Student: The starting design is this nanobody: QLQLVESGGGLVQAGGSMRLSCAASGSISKLIIGWHRQAPGKQRELVAAIYGEGTNYDDSVKGRFTISRDNTKNTVYLQMNSLKVEDTAVYYCARYLASKGGGGYWGQGTQVTVSS

Its target is a DUF3828 domain-containing protein from Inquilinus: MRRLLPALLLAAGIGAAAPAEAAAPACPSTDIDAFLKAFIDDVAVQRAFTAQPLHDQYVDATADPEPRPVTQMLSEPALTFPVIPTRNERATLGLEQTWLERGDQRAVLRLAKPDTDLQLTYVFRKQGCWQLVERQDDSL

Co-folded model of the target and the binder:
């Protein structure tokens, strides 16, 4: 008899909005060590605090005739996560951490396996919160 | 493009042994190669790596798993002994690229199922 029931179905759509859970995480810390710990452990933090495009450099060890550096600017979906070695990978590979620079606005992290050519560099800049802006993988 | 293909998985009883193979399409002697695993509902984890003259293992597999390499066959092996039900996972071999979160490119992997 009446088409009034379709109007009630439109009102039900209002309750499906759950956008608050998808909000970007807050800055974990303005202290670089505390920030780094949270950044390593949580891909949501990595996604929120990695610059896109990310300046990315690695060595193509299989390039013909010889290994060569590759430089690229990555954004999702080409930028994948995790962007930094996980806690498991750091432990399993025995990576050692050194701060090459540790200033108020710029920090440069080195992860390396001693006595090998496994060497990674991560550049962070602080603009309100820390952000990963450059990544270099010099490993063969 | 280097390609890595896993094989050797299957069903095995707890306490048993199994050897996985990772055949490469080219030279691997200068590469970092890792065996990774992913159990249902868990994140992929690196369990063993071989690089230069060295090897490293996750604590959960030390003493039970051995990674080795035959450069003349361009093959990496994972010998798994004293298998436990918690070793049940899909196992992947990959060239390790730390900048990409542990691996460059993932193949289909090889299923290892450990029954009690």

How does the nanobody sit on it?

Tutor: All the structures and binding effects here are computed predictions, not measurements. Numbering runs sequentially along each chain, without an antibody scheme.

The binder's CDR1 rests I32 against target L118. Framework L46 lies against target E89, T92 and L93, with a backbone hydrogen bond to N88. In CDR2, Y51 hydrogen-bonds to target K113 and touches T116, while D58 bonds to target N88. In CDR3, Y96 meets target E89 and L93, A98 touches target P85 and L120, and the backbone of S99 bonds to target R135. Each mutant is compared with its parent, the best design so far.

Student: Does I32V confer improved recognition of the target?

Tutor: No, predicted recognition worsens. The parent's isoleucine touches target L118, whereas the mutant has no reliable docked arrangement. Valine is a carbon smaller and may reach that leucine less well in this setting. The starting design stays the parent.

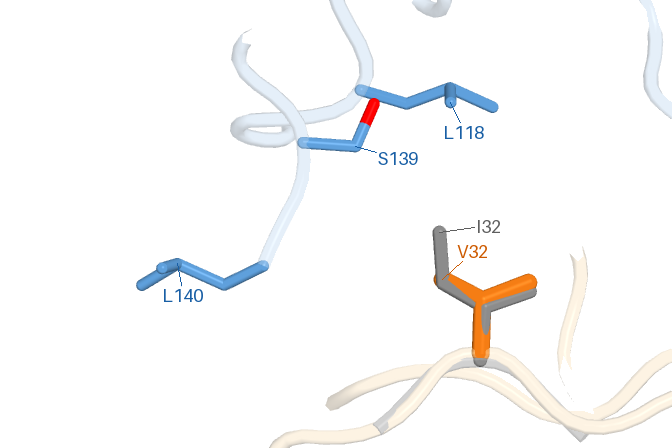
I32V laid onto the parent's pose, with the old side chain gray, the new one orange, and target L118, S139 and L140 blue. Only one of the repeated predictions is pictured each time, with dashes for its possible hydrogen bonds; a bond that most other predictions lack is treated as absent in the text.

Student: Can I32L be regarded as beneficial for engagement of the target?

Tutor: Yes, the predicted benefit is large. Leucine keeps the contact with target L118, reaches L93 and forms a backbone-to-backbone hydrogen bond with L140. Binder Y51 also trades target T116 for D117, L118 and a bond to the L140 backbone. Leucine's shape seems to suit this hydrophobic patch, helping its neighbours settle. I32L is carried forward.

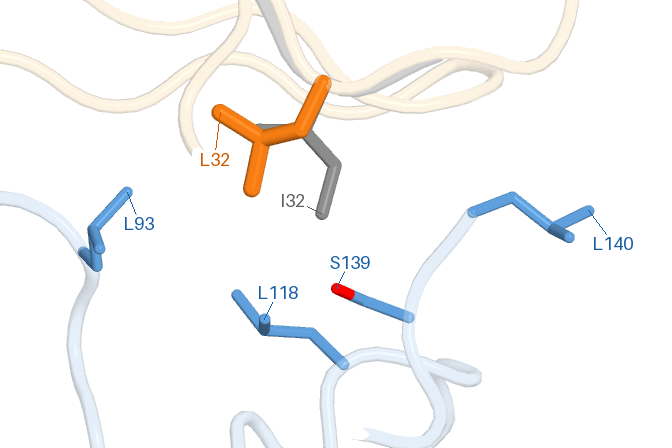
I32L beside target L93, L118, S139 and L140.

Student: Tell me plainly whether I33M+A98V helps or harms binding.

Tutor: It harms predicted binding. Binder position 33 has no steady contact before or after. A98 touches target L120 and bonds through its backbone to D137; valine loses that bond but adds target P85, L93 and L118. Binder L46 also loses its bond to target T92, although G102 gains one to target E89. The losses may outweigh the gains, but neither mutation can be blamed alone.

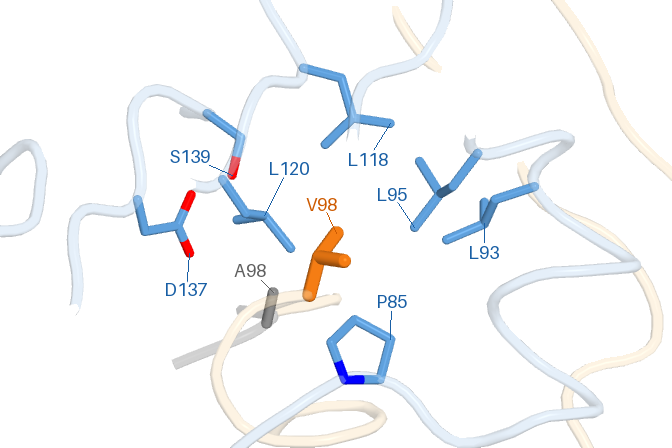
A98V among target P85, L93, L118, L120 and D137.

Student: Does R95M improve recognition?

Tutor: No, modelled recognition worsens. The arginine only grazes target V59, A61 and L140, and methionine makes no lasting contact. Elsewhere, hydrogen bonds from binder Y51 to target L140 and binder A98 to target D137 disappear, so the cost may be indirect.

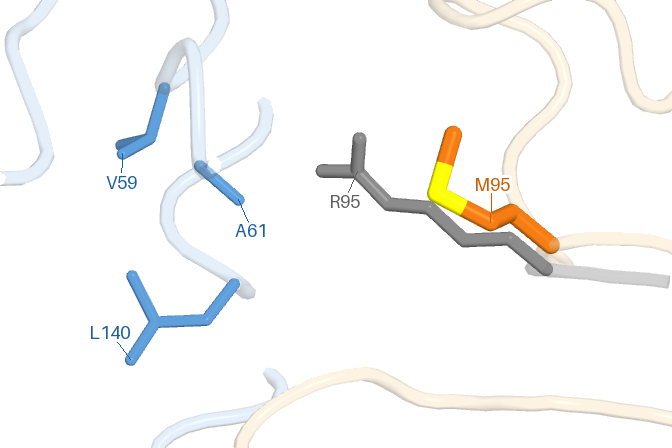
R95M near target V59, A61 and L140.

Student: Is N56D+R95H beneficial for engagement?

Tutor: Yes, it is predicted to be beneficial. Binder N56 hydrogen-bonds to target K113 and the T92 backbone and touches L93. Aspartate exchanges these for a salt bridge with K113, while binder H95 merely brushes target L140. Pairing opposite charges is a plausible source of the gain, though neither mutation is tested alone. Both enter the new parent.

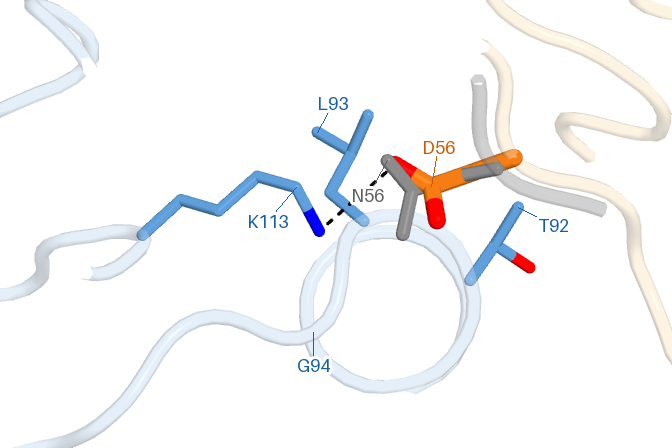
N56D beside target T92, L93 and K113.

Student: Plainly, does Y57F+S99K help or harm?

Tutor: It harms, by prediction. Either ring at binder position 57 hardly reaches target T92. Lysine at 99 loses serine's backbone bond to target R135 and finds no steady partner, and binder L32 comes away from target L118. A positive side chain may be unwelcome beside that arginine, but the two mutations' effects cannot be separated.

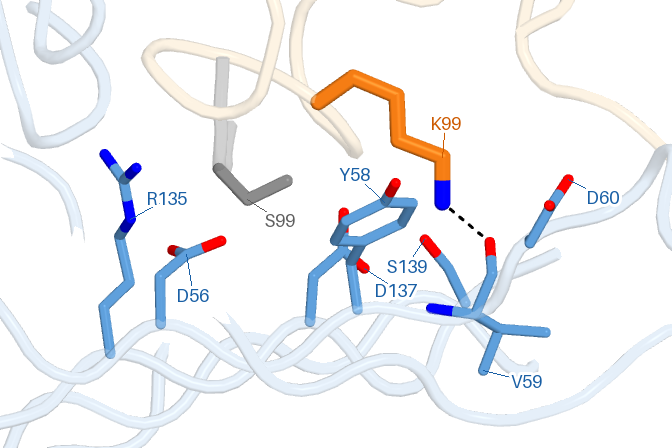
S99K near target Y58, R135 and D137.

Student: Does D58P+A98E confer better recognition?

Tutor: No, computed recognition is essentially unaffected. Binder D58 only skims target N88 and T92 in this parent, and proline settles against T92. Binder position 98 stays marginal, moving from target V83 and R135 toward P82 and E89. Some added packing elsewhere brings no clear advantage, so the parent stays.

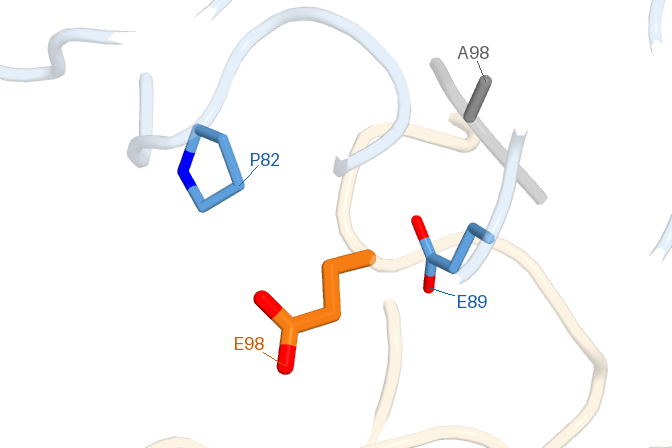
A98E near target P82 and E89, with the parent laid onto the mutant's pose.

Student: Can S99R be considered beneficial?

Tutor: No, it is predicted to be detrimental. Arginine makes a salt bridge with target E89 but gives up the backbone bond to target R135, as lysine does. Even with contacts gained elsewhere, the mutant falls behind. Perhaps a long side chain draws the loop out of a better arrangement.

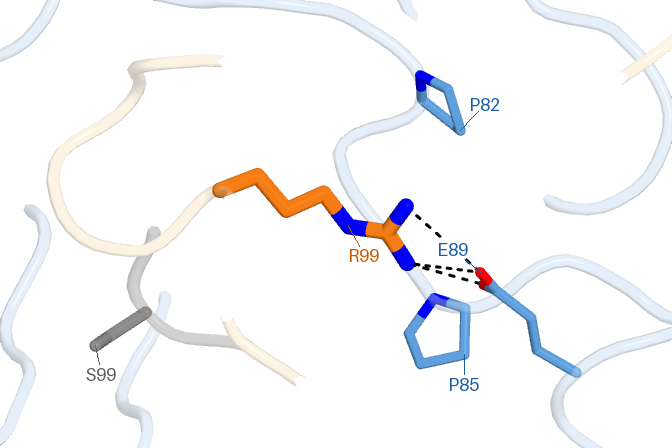
S99R near target P82, P85 and E89, with the parent laid onto the mutant's pose.

Student: Tell me whether A49I+D56W+S99Y helps or harms.

Tutor: It harms predicted binding greatly. In the parent, A49 grazes target L93, D56 pairs with target K113 and S99 bonds to target R135. The mutant cannot be placed with confidence, so its contacts are unknown. Every replacement adds bulk and one removes the charge facing K113; crowding or the lost pairing could be responsible.

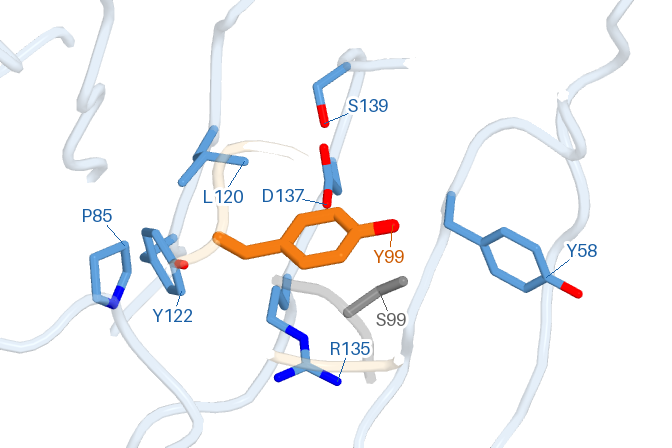
S99Y laid onto the parent's pose, near target Y58, L120, R135 and D137.

Student: Does A98V by itself improve recognition?

Tutor: No, recognition is predicted to worsen. Alanine lightly touches target V83 and R135, whereas valine lies against P82 and E89. A nonpolar group beside glutamate may be a poor trade in this loop arrangement.

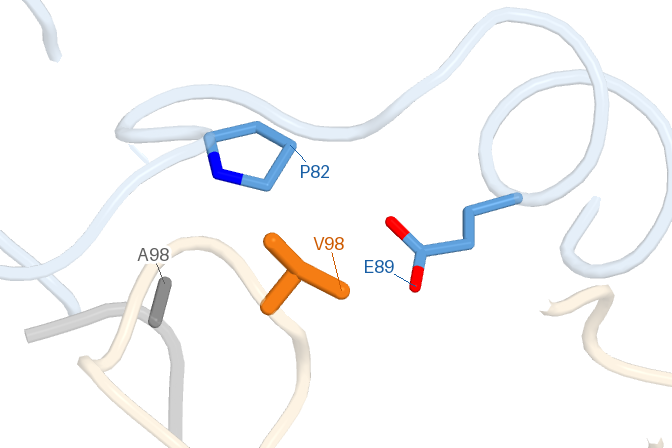
A98V beside target P82 and E89, with the parent laid onto the mutant's pose.

Student: Can K100G be regarded as beneficial?

Tutor: No, the computed effect is detrimental. Lysine and glycine both make only glancing contact with target R135, so the contacts do not explain it. Glycine might leave the loop too flexible.

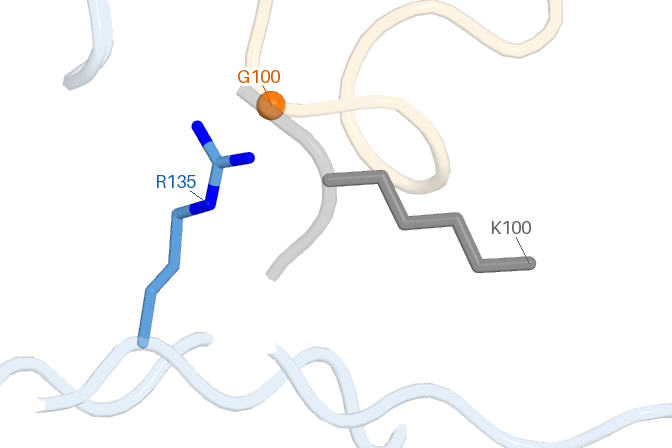
K100G near target R135, with the parent laid onto the mutant's pose.

Student: Does L32V+Y51V+Y96F help or harm binding?

Tutor: Neither, really, in the predictions. Binder V32 loses target L118 but keeps the backbone bond to L140. Binder V51 gives up tyrosine's hydrogen bond to target K113 while resting against K113, T116 and L118. Binder F96 loses only a faint touch on target E89. Position 51 may compensate at L118, which could explain why V32 is tolerated here. The parent is unchanged.

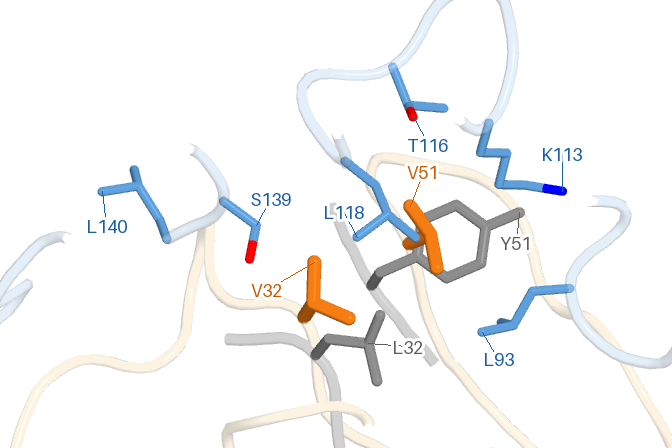
Y51V and L32V among target K113, T116, L118 and L140.

Student: Does A98N+G101P confer improved recognition?

Tutor: No, modelled recognition worsens. Asparagine, like alanine, stays at the edge of contact, near target P82 and R135. Glycine skims target T80 and R135, while proline leans on target Y58. These contacts give no clear reason for the decline.

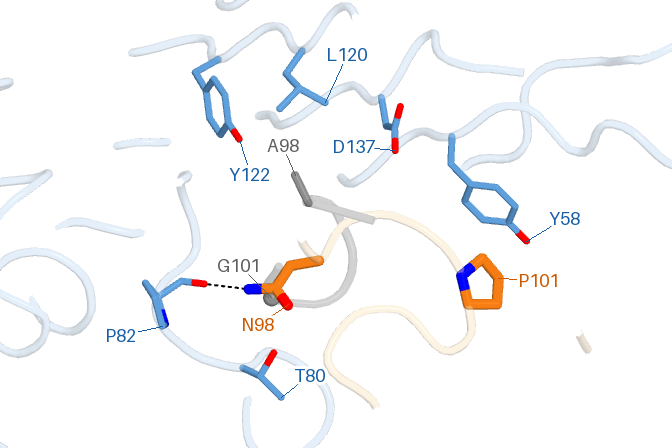
A98N and G101P near target Y58, T80 and P82.

Student: Is Y51I+A98V+G102P beneficial for engagement?

Tutor: Yes, it is predicted to be, and all three join the parent. Binder I51 loses the hydrogen bond to target K113 but fits against K113 and T116. In CDR3, faint contacts become firmer: V98 meets target I84 and R135, and P102 meets target A78. Since A98V alone is unfavourable and lands elsewhere, its effect appears to depend on its companions. Proline may shape the loop to suit it, but no single mutation can take the credit.

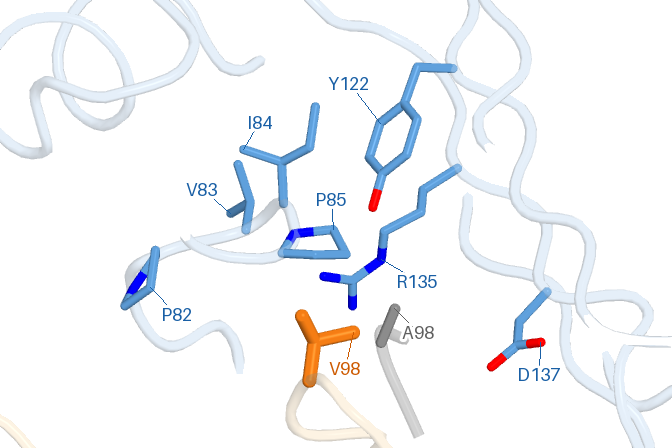
A98V among target V83, I84, P85 and R135.

Student: Tell me plainly whether Y96I helps or harms.

Tutor: Neither, really; predicted binding is about the same. In this parent, tyrosine lies against target Y58 and bonds to the V59 backbone. Isoleucine instead meets target L93 and L118. Binder L97 moves from target L93 to E89 and L120, and binder V98 leaves target I84. One set of contacts seems to substitute for another, and Y96 stays.

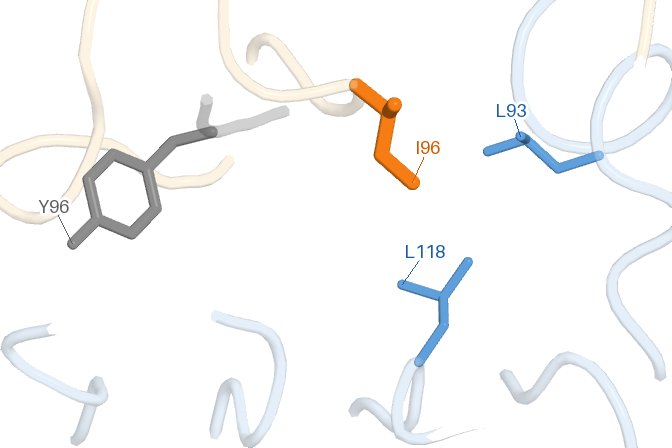
Y96I beside target L93 and L118, with the parent laid onto the mutant's pose.

Student: Does K100L improve recognition?

Tutor: No, predicted recognition worsens. Although close to the positive target R135, the lysine now forms a salt bridge with target D137, rests on target Y58 and bonds through its backbone to Q72. With leucine the pose shifts: it meets target P85 and L120 and makes a backbone bond to R135, while binder V98 loses target I84. Hydrophobic packing apparently cannot replace what lysine supplies.

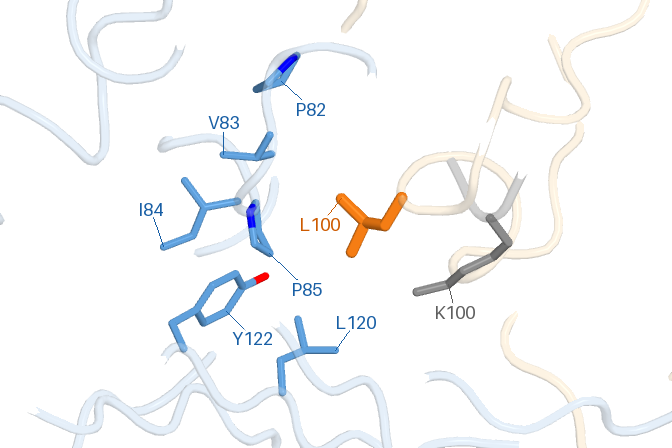
K100L near target I84, P85 and L120, with the parent laid onto the mutant's pose.

Student: Can H95R+K100L+P102S be regarded as beneficial?

Tutor: No, it is expected to be detrimental. Arginine bonds to the backbone of target L140, which histidine only brushes. Serine exchanges proline's contact with target A78 for target Y58 and a bond to D137. Leucine again forfeits the salt bridge, meeting target I84, P85 and L120. Binder I51 also loses target K113, and binder V98 loses target I84. K100L probably contributes, given its effect alone.

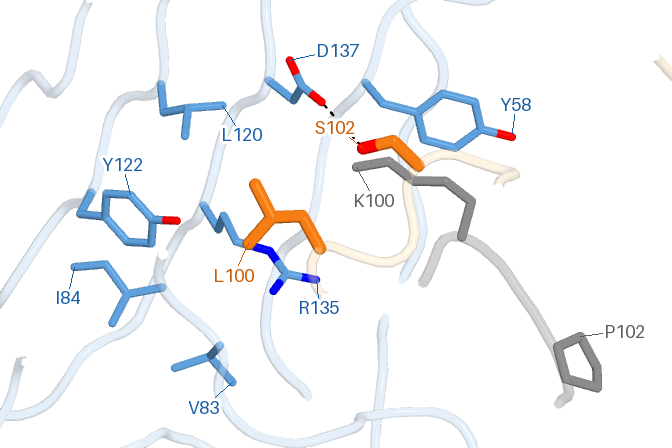
K100L and P102S near target Y58, I84, R135 and D137, with the parent laid onto the mutant's pose.

Student: Which design is best overall?

Tutor: The one carrying I32L+Y51I+N56D+R95H+A98V+G102P. Its predicted binding is far better than the starting design's, and its interface is modelled with confidence. Its sequence is: QLQLVESGGGLVQAGGSMRLSCAASGSISKLLIGWHRQAPGKQRELVAAIIGEGTDYDDSVKGRFTISRDNTKNTVYLQMNSLKVEDTAVYYCAHYLVSKGPGGYWGQGTQVTVSS

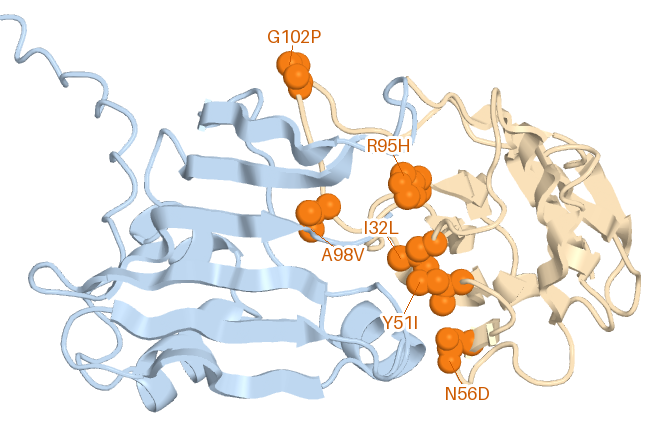
The final complex, with the target pale blue, the binder pale orange and side chains that differ from the start as orange spheres.

Student: What does this target want from a binder?

Tutor: The predictions favour hydrophobic packing supported by well-placed charges. Leucine at binder position 32, against target L118, is the clearest single gain. Framework L46 holds its place on target E89, T92 and L93. In CDR2, the favoured combination has an acidic residue at 56 for target K113, isoleucine at 51 against target K113 and T116, and D58 bonding to target N88, although 51 and 58 tolerate alternatives.

In CDR3, the predictions favour small serine at 99, with its backbone bond to target R135, and lysine at 100 for target D137. Binder L97 covers target P85 and L93, and position 96 accepts tyrosine or isoleucine. Binder H95 is best kept with D56, and V98 with I51 and P102, because they are favoured only as groups.

They argue against long or bulky side chains at binder position 99, glycine or leucine at 100, methionine at 95, and valine introduced alone at 32 or 98. A new contact on this target has to be weighed against those it displaces.